The target is a DNA-binding transcriptional regulator of the MarR family, from Streptosporangiales. Its binding site is largely helical, with neighbouring loops, and the binder is a nanobody, numbered sequentially along its chain.

Target sequence: MTIRPEEDAERIRAGLGRELGGRLGTGVVLFHSAIAERLGINVTDWRCLEILLRTGPANPTRLAQHTGMSSAAIAQILGRLERAGLIVRRPDPSDGRRTLVHPISDPERDRELSEAFAGLARRVADLTSSFSEDQLAAIAAFMTGLADIMESEAAALRRGRPTGR

Starting nanobody: QVQLQESGGGLVQAGGSLRLSCAASGRIFSDYVMGWFRQAPGTEREFVAAIRWKDGSTYYADSVKGRFTISIDKAKNTVYLQMNSLKPEDTAVYYCAAGRDYSGGPYWSYWGQGTQVTVSS

Folding the sequences together gives this model.
Amino acid sequence: MTIRPEEDAERIRAGLGRELGGRLGTGVVLFHSAIAERLGINVTDWRCLEILLRTGPANPTRLAQHTGMSSAAIAQILGRLERAGLIVRRPDPSDGRRTLVHPISDPERDRELSEAFAGLARRVADLTSSFSEDQLAAIAAFMTGLADIMESEAAALRRGRPTGR
Amino acid sequence: QVQLQESGGGLVQAGGSLRLSCAASGRIFSDYVMGWFRQAPGTEREFVAAIRWKDGSTYYADSVKGRFTISIDKAKNTVYLQMNSLKPEDTAVYYCAAGRDYSGGPYWSYWGQGTQVTVSS
Repeated sequence: MTIRPEEDAERIRAGLGRELGGRLGTGVVLFHSAIAERLGINVTDWRCLEILLRTGPANPTRLAQHTGMSSAAIAQILGRLERAGLIVRRPDPSDGRRTLVHPISDPERDRELSEAFAGLARRVADLTSSFSEDQLAAIAAFMTGLADIMESEAAALRRGRPTGR
Repeated sequence: QVQLQESGGGLVQAGGSLRLSCAASGRIFSDYVMGWFRQAPGTEREFVAAIRWKDGSTYYADSVKGRFTISIDKAKNTVYLQMNSLKPEDTAVYYCAAGRDYSGGPYWSYWGQGTQVTVSS
């Protein structure tokens, strides 16, 4: 029961900010870092590989555009992924002057990813089962808006980034 | 491990129809999504259509909605793409793909070799 609705809403908003700026943000990084560790690569390399897995083979220029990284950084990431046996480069069949980066499929790695994400999905389903339809709609709207904000703010920070370091 | 083989590509007149097939060998799990992509010269590979193995739910790129239909035959481990009202812009190499939907969409781990579709004006 809320005695002072204005003050309760302010407390709730402050709590959301703390979770976003603290524990949730850390948790997302830790989860993806753990996935990367299982694959034998660092988290930045995993994020680049994930783009290839979600969107299909791509040339390095498009990967740089997707990630906002420099061409040099992409070249280093792709070198590590290739040495790890996670990608292969092939001539682009539609333009022989270009190279496409293909993810290499591995049934054991697919199994590991499936298990990791299935566990997360199960735990999230349990969490959300306690919410009403109206509450879930509000949460979904918030998560969508937050994702948009984070993407926009990250792009703004990258535009101001000094060259080289 | 899943292996994918496309067939059914060819030359067709604008306004015509063509059906692509993708035979899958290996174990197809219920949480797999099967899909079609295409790539024209000088472009990025682009999504065309997908279908969930379990419940047959379908998804289409805006550029093909209403003209293309994806379907599955689980008994034959085969995915089809029925392409109607074809346009010259549909000219591309078409690739079958498969992956498991982990979170936020499929990770397309398996790809076929591609089949050429050419639409003449």

All structures and binding effects here are computed, and only experiments could confirm them.

The nanobody binds mainly through its CDR3 loop. The backbone of its S103, G104 and G105 hydrogen-bonds to target R54, while its Y102 and Y107 lie against target L113 and F117. Each variant edits the running best, initially this design, and is compared with it. Every edit falls in CDR3.

Would P106→K + Y107→F be worth keeping? No, predicted binding declines sharply, and no reliable pose emerges. P106 only grazes the target, but Y107 nestles among target W46, E50, L53, R54, L113 and F117, hydrogen-bonding to E50 and R54. Phenylalanine lacks its hydroxyl, though losing proline's rigidity could also matter.

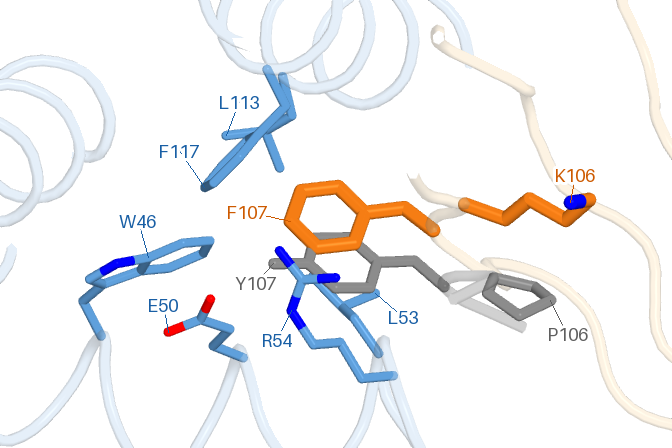
P106→K + Y107→F near target E50, R54 and F117, with old side chains gray, new ones orange and target residues blue. Each close-up shows one of several predicted models, with close polar atoms joined by dashes; the discussion ignores those that don't recur across predictions.

Does the nanobody bind better with R100→Q + Y102→P? No, it is predicted to bind worse. Position 100 stays peripheral. Proline keeps tyrosine's contacts with target S114 and F117, but loses L113 and a hydrogen bond to the backbone of D110.

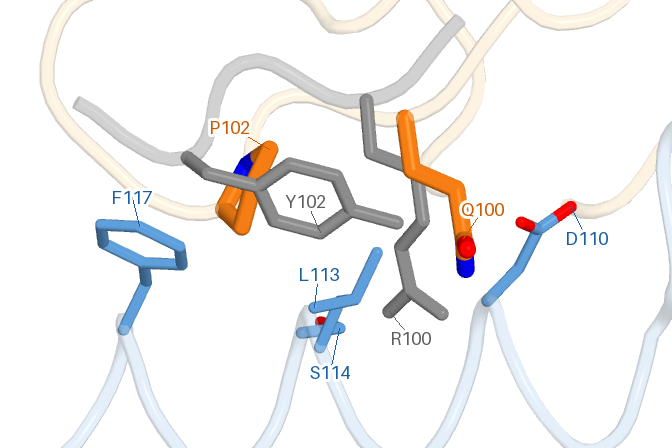
R100→Q + Y102→P beside target D110, L113, S114 and F117.

Suppose we introduce Y102→L + S109→H: what happens to binding? It decreases in the model. Leucine gives up the same contacts as proline. Histidine, replacing a serine that hardly reaches the target, adds hydrogen bonds to target S105 and D110, yet the pair still falls short.

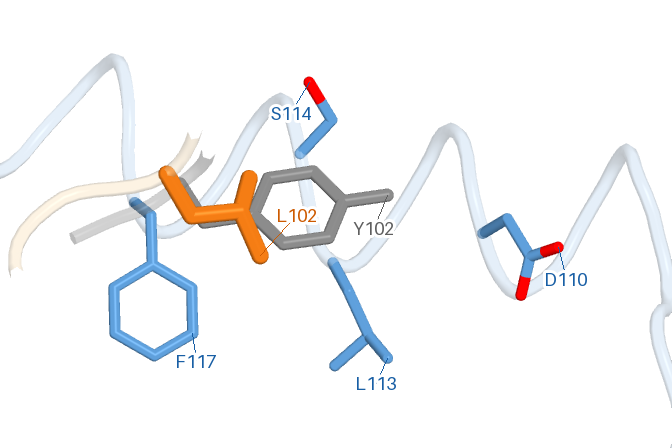
Y102→L beside target D110, L113, S114 and F117.

Is G105→A + Y110→Q worth adopting? No, computed binding declines. Glutamine gains a hydrogen bond to target S105, but binder positions 103, 104, 105 and 107 lose theirs to target R54. Alanine may disfavor a turn that glycine allows.

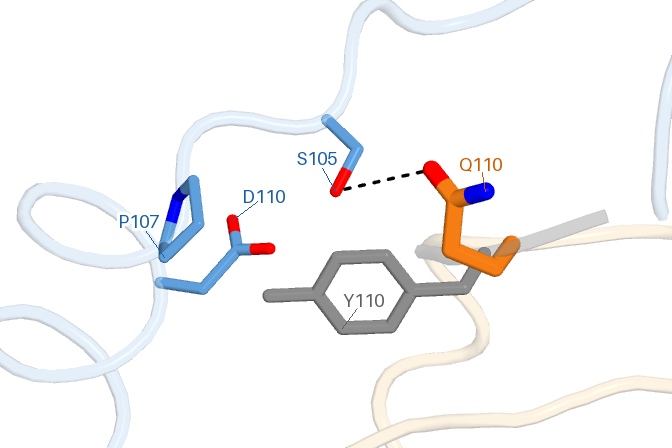
Y110→Q near target S105, P107 and D110.

Is binding better with R100→K + P106→Y? No, the prediction is worse. Both positions merely brush the target before and after, yet binder residues 103 to 105 lose their hold on target R54. Perhaps proline shapes the loop for its neighbours.

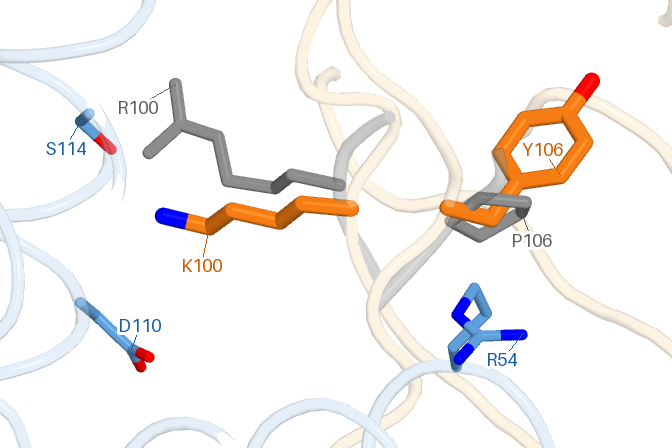
R100→K + P106→Y near target R54, D110 and S114.

What happens with Y102→L + G104→R? Predicted binding decreases. Leucine again makes fewer contacts than tyrosine. Arginine forms a salt bridge with target E50 but brings positive charge close to target R54, and the loop's backbone bonds to R54 disappear.

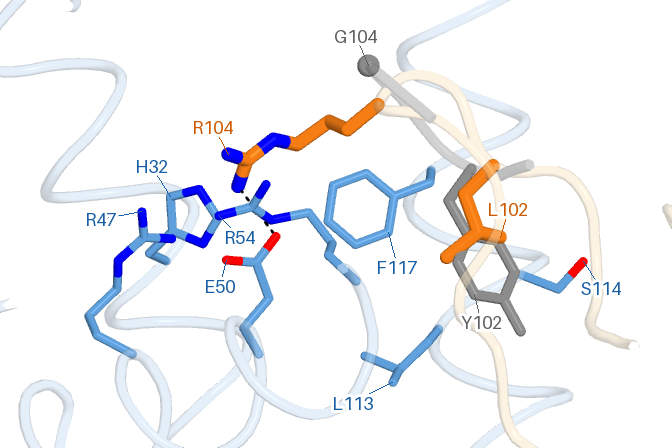
Y102→L + G104→R among target E50, R54, L113 and F117.

Would G104→A + Y110→F be worth keeping? Not especially; modelled binding barely changes, so the starting design stays. Phenylalanine rests on target S105 as tyrosine does. Alanine keeps its bond to target R54 and reaches F117, perhaps offsetting the R54 bonds that binder S103 and G105 lose.

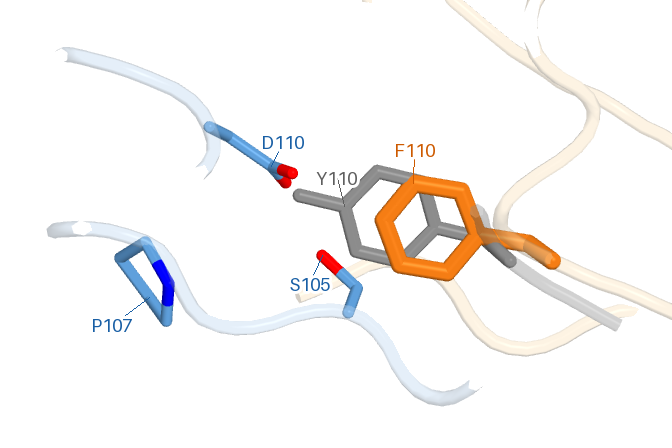
Y110→F near target S105, P107 and D110.

Does it bind better with G105→Q + Y107→D? No, far worse by prediction, with no dependable pose. Aspartate puts a short, negative side chain where a ring sat among hydrophobic groups and target E50. Glutamine may also disturb the turn at target R54.

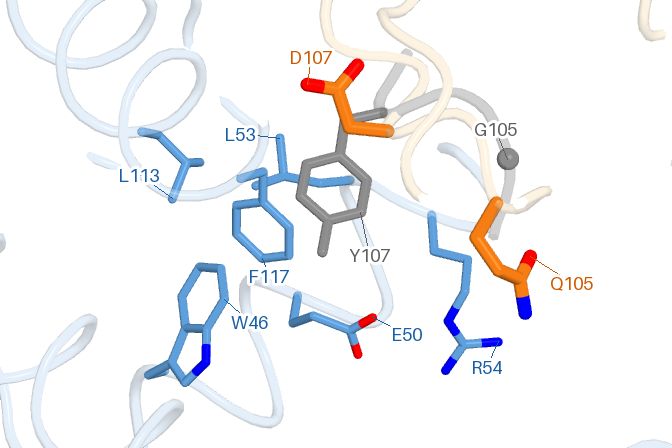
G105→Q + Y107→D near target E50, L53, R54 and L113.

Now introduce G104→Y + P106→D: how does binding respond? It falls steeply in the model. Aspartate stays marginal, like proline. Tyrosine reaches a hydrophobic patch of target F117, L120, A121 and V124, but the backbone bonds to target R54 are lost, suggesting that new packing here costs the loop its anchor.

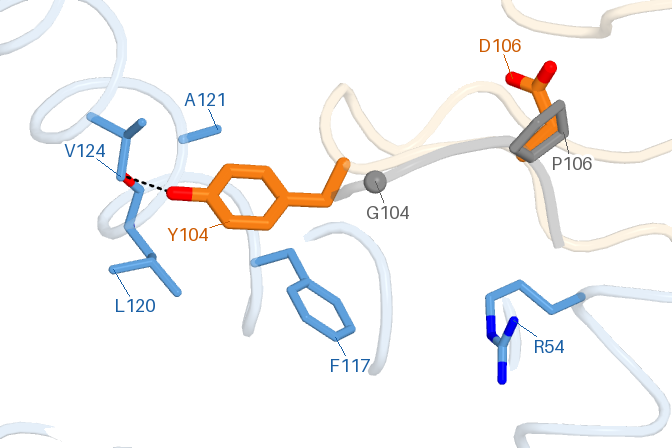
G104→Y + P106→D near target R54, F117, L120, A121 and V124.

Is R100→Y + Y107→Q worth adopting? No, computed binding drops sharply, and the pose is uncertain. R100 offers little contact to lose, so polar glutamine replacing the well-packed Y107 is the likelier cause, though the pair cannot settle that.

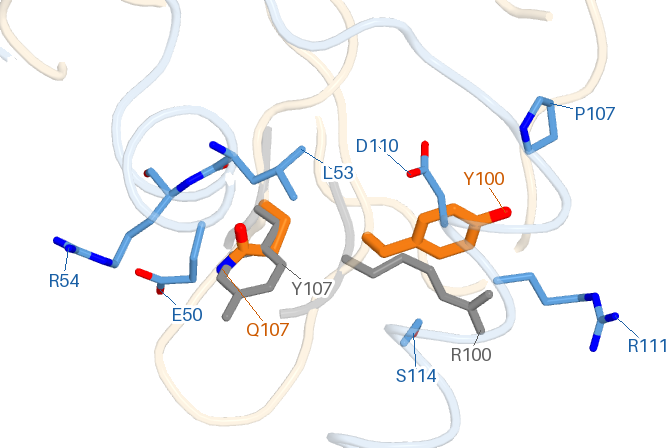
R100→Y + Y107→Q near target L53, R54, D110 and S114.

Does the nanobody bind better with Y102→I + S103→I? Yes, it is predicted to, and this variant becomes the running best. I102 keeps only target S114 and F117, and binder Y107 loses its bond to target R54. However, I103 preserves serine's backbone bond to R54 while extending from F117 to A121. That added hydrophobic contact plausibly explains the gain.

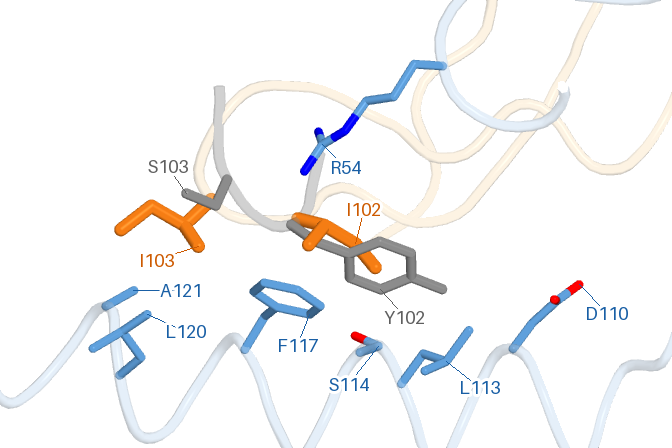
Y102→I + S103→I near target R54, S114, F117 and A121.

What happens if we add G105→R + Y107→R? Predicted binding decreases greatly, and no convincing pose is found. Two positive charges replace a glycine and a tyrosine that both contact target R54, so repulsion and crowding are reasonable suspects.

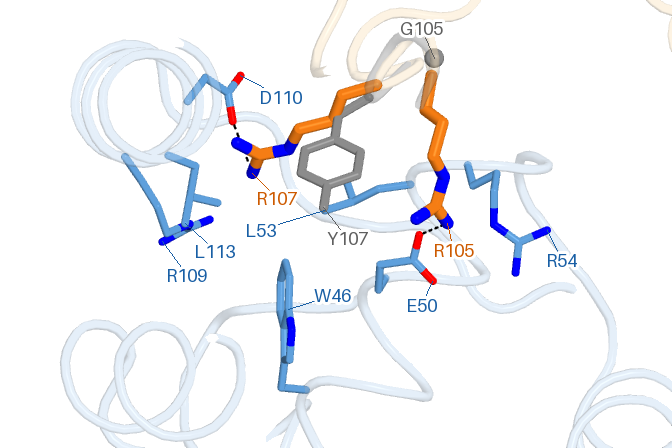
G105→R + Y107→R near target E50, L53, R54 and L113.

Would R100→K + G104→P be worth keeping? No, modelled binding declines sharply. Lysine loosens arginine's contact with target S114. Proline leans on target R54 and F117 but loses glycine's hydrogen bond, while binder I103 comes off F117. The rigid ring may reshape the turn.

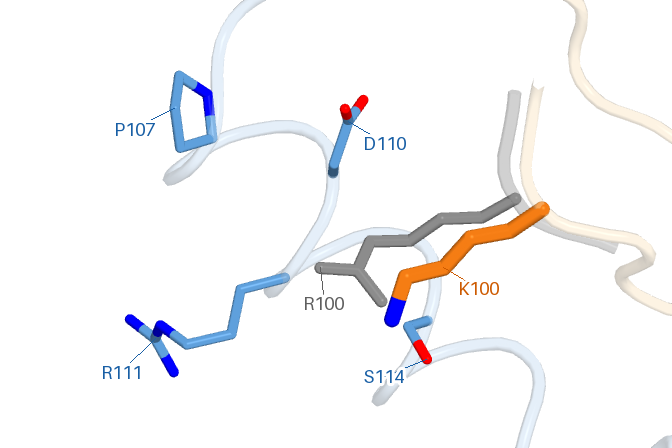
R100→K near target D110, R111 and S114.

Is binding better with I102→M + I103→A? No, it is computed to be worse. Methionine trades target F117 for D110 and L113. Alanine keeps the bond to target R54 but no longer reaches A121, consistent with position 103 needing bulk.

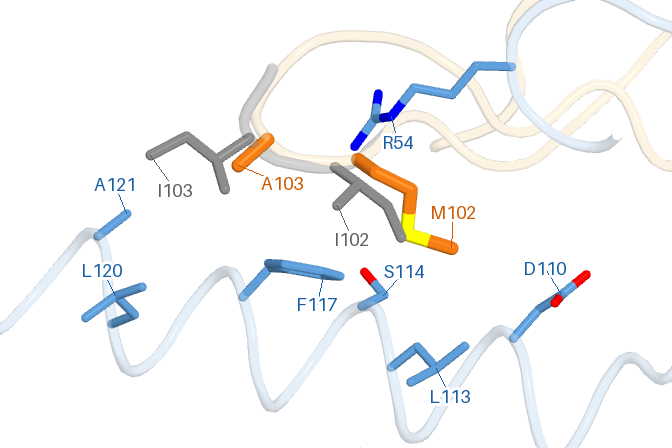
I102→M + I103→A near target L113, F117 and A121.

Suppose we try I102→M + W108→Q: what does binding do? It plunges in the prediction, despite new contacts elsewhere. Methionine keeps isoleucine's contacts and adds target L113. Glutamine retains the backbone bond to target L53 but loses tryptophan's packing on R54, hinting that the broad ring matters.

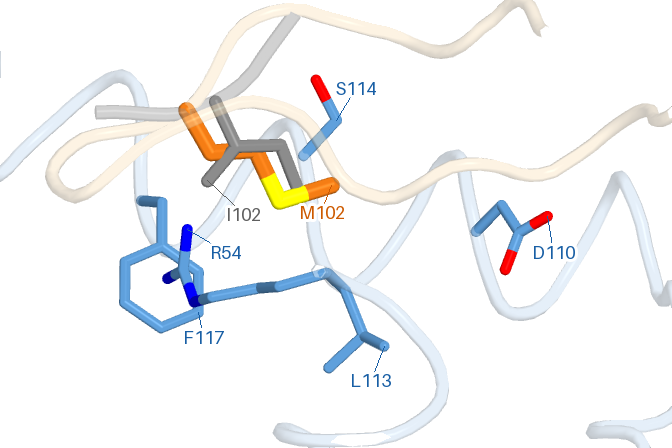
I102→M near target R54, L113, S114 and F117.

Is I103→F + Y107→L worth adopting? Yes, predicted binding improves, making this the running best. Phenylalanine keeps the bond to target R54 and spreads beyond F117 and A121 to L120 and V124. Leucine retains target L53, R54 and L113 but gives up W46, E50 and F117. Tyrosine is therefore dispensable in this setting, perhaps because F103 compensates, though neither edit is tested alone.

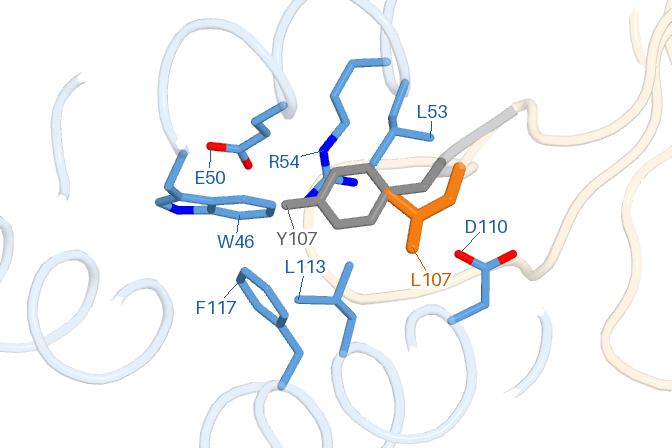
Y107→L among target W46, E50, L53, R54 and L113.

Does it bind better with G104→S + G105→Y? No, the model has it far worse. Tyrosine keeps the backbone bond to target R54 and packs against it, but serine makes no lasting contact, and binder F103 loses both R54 and F117. The glycines may help position F103.

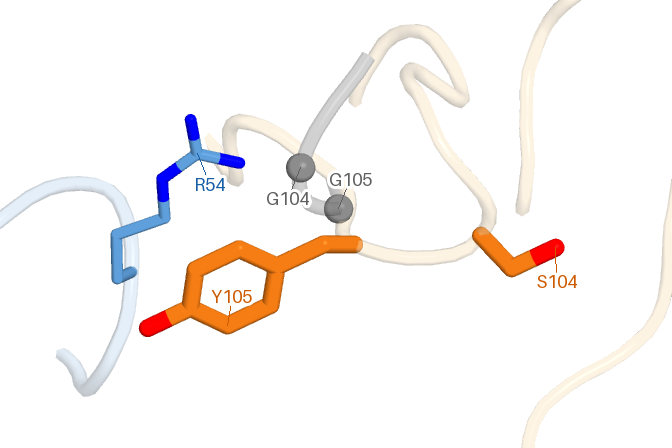
G104→S + G105→Y beside target R54.

What happens with F103→Q + S109→K? Computed binding collapses, leaving no trustworthy pose. Polar glutamine replaces the ring covering the hydrophobic patch, and lysine replaces a serine that now hydrogen-bonds to target D110. Either could contribute.

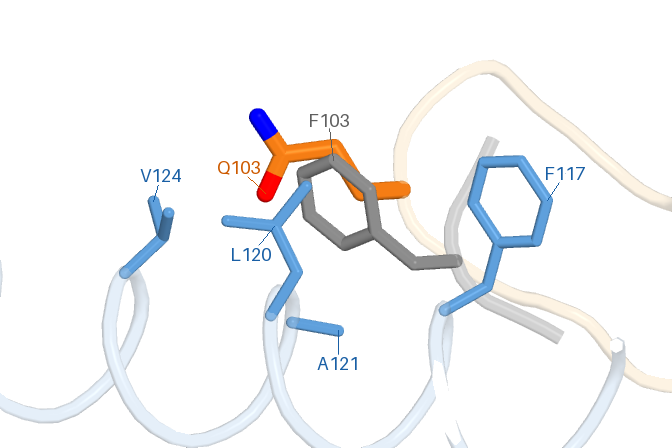
F103→Q beside target F117, L120, A121 and V124.

The best design overall carries Y102→I + S103→F + Y107→L. It is predicted to bind far better than the start, with moderate confidence in the modelled interface.

Final nanobody: QVQLQESGGGLVQAGGSLRLSCAASGRIFSDYVMGWFRQAPGTEREFVAAIRWKDGSTYYADSVKGRFTISIDKAKNTVYLQMNSLKPEDTAVYYCAAGRDIFGGPLWSYWGQGTQVTVSS

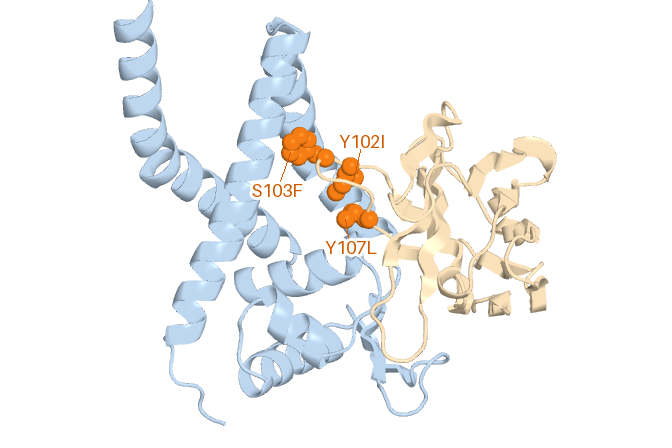
The final complex, with the target pale blue, the nanobody pale orange and side chains that differ from the start as orange spheres.

What, then, does this target want? The predictions favor a loop that offers backbone hydrogen bonds to target R54 from binder positions 103 to 105, with glycines at 104 and 105 and proline retained at 106. They favor a large hydrophobic side chain at binder 103, covering target F117, L120, A121 and V124. Alongside it, isoleucine at 102 meets target S114 and F117, leucine at 107 meets target L53 and L113, and tryptophan at 108 lies on target R54. The unedited framework adds a salt bridge from binder E44 to target R62 and packing on target P57.

Since edits come in pairs, the cautions are inferences. The predictions discourage bulky or rigid replacements for the glycines, charged or strongly polar replacements at 107, and glutamine at 103 or 108. Above all, they discourage buying new contacts at the price of the backbone's hold on target R54.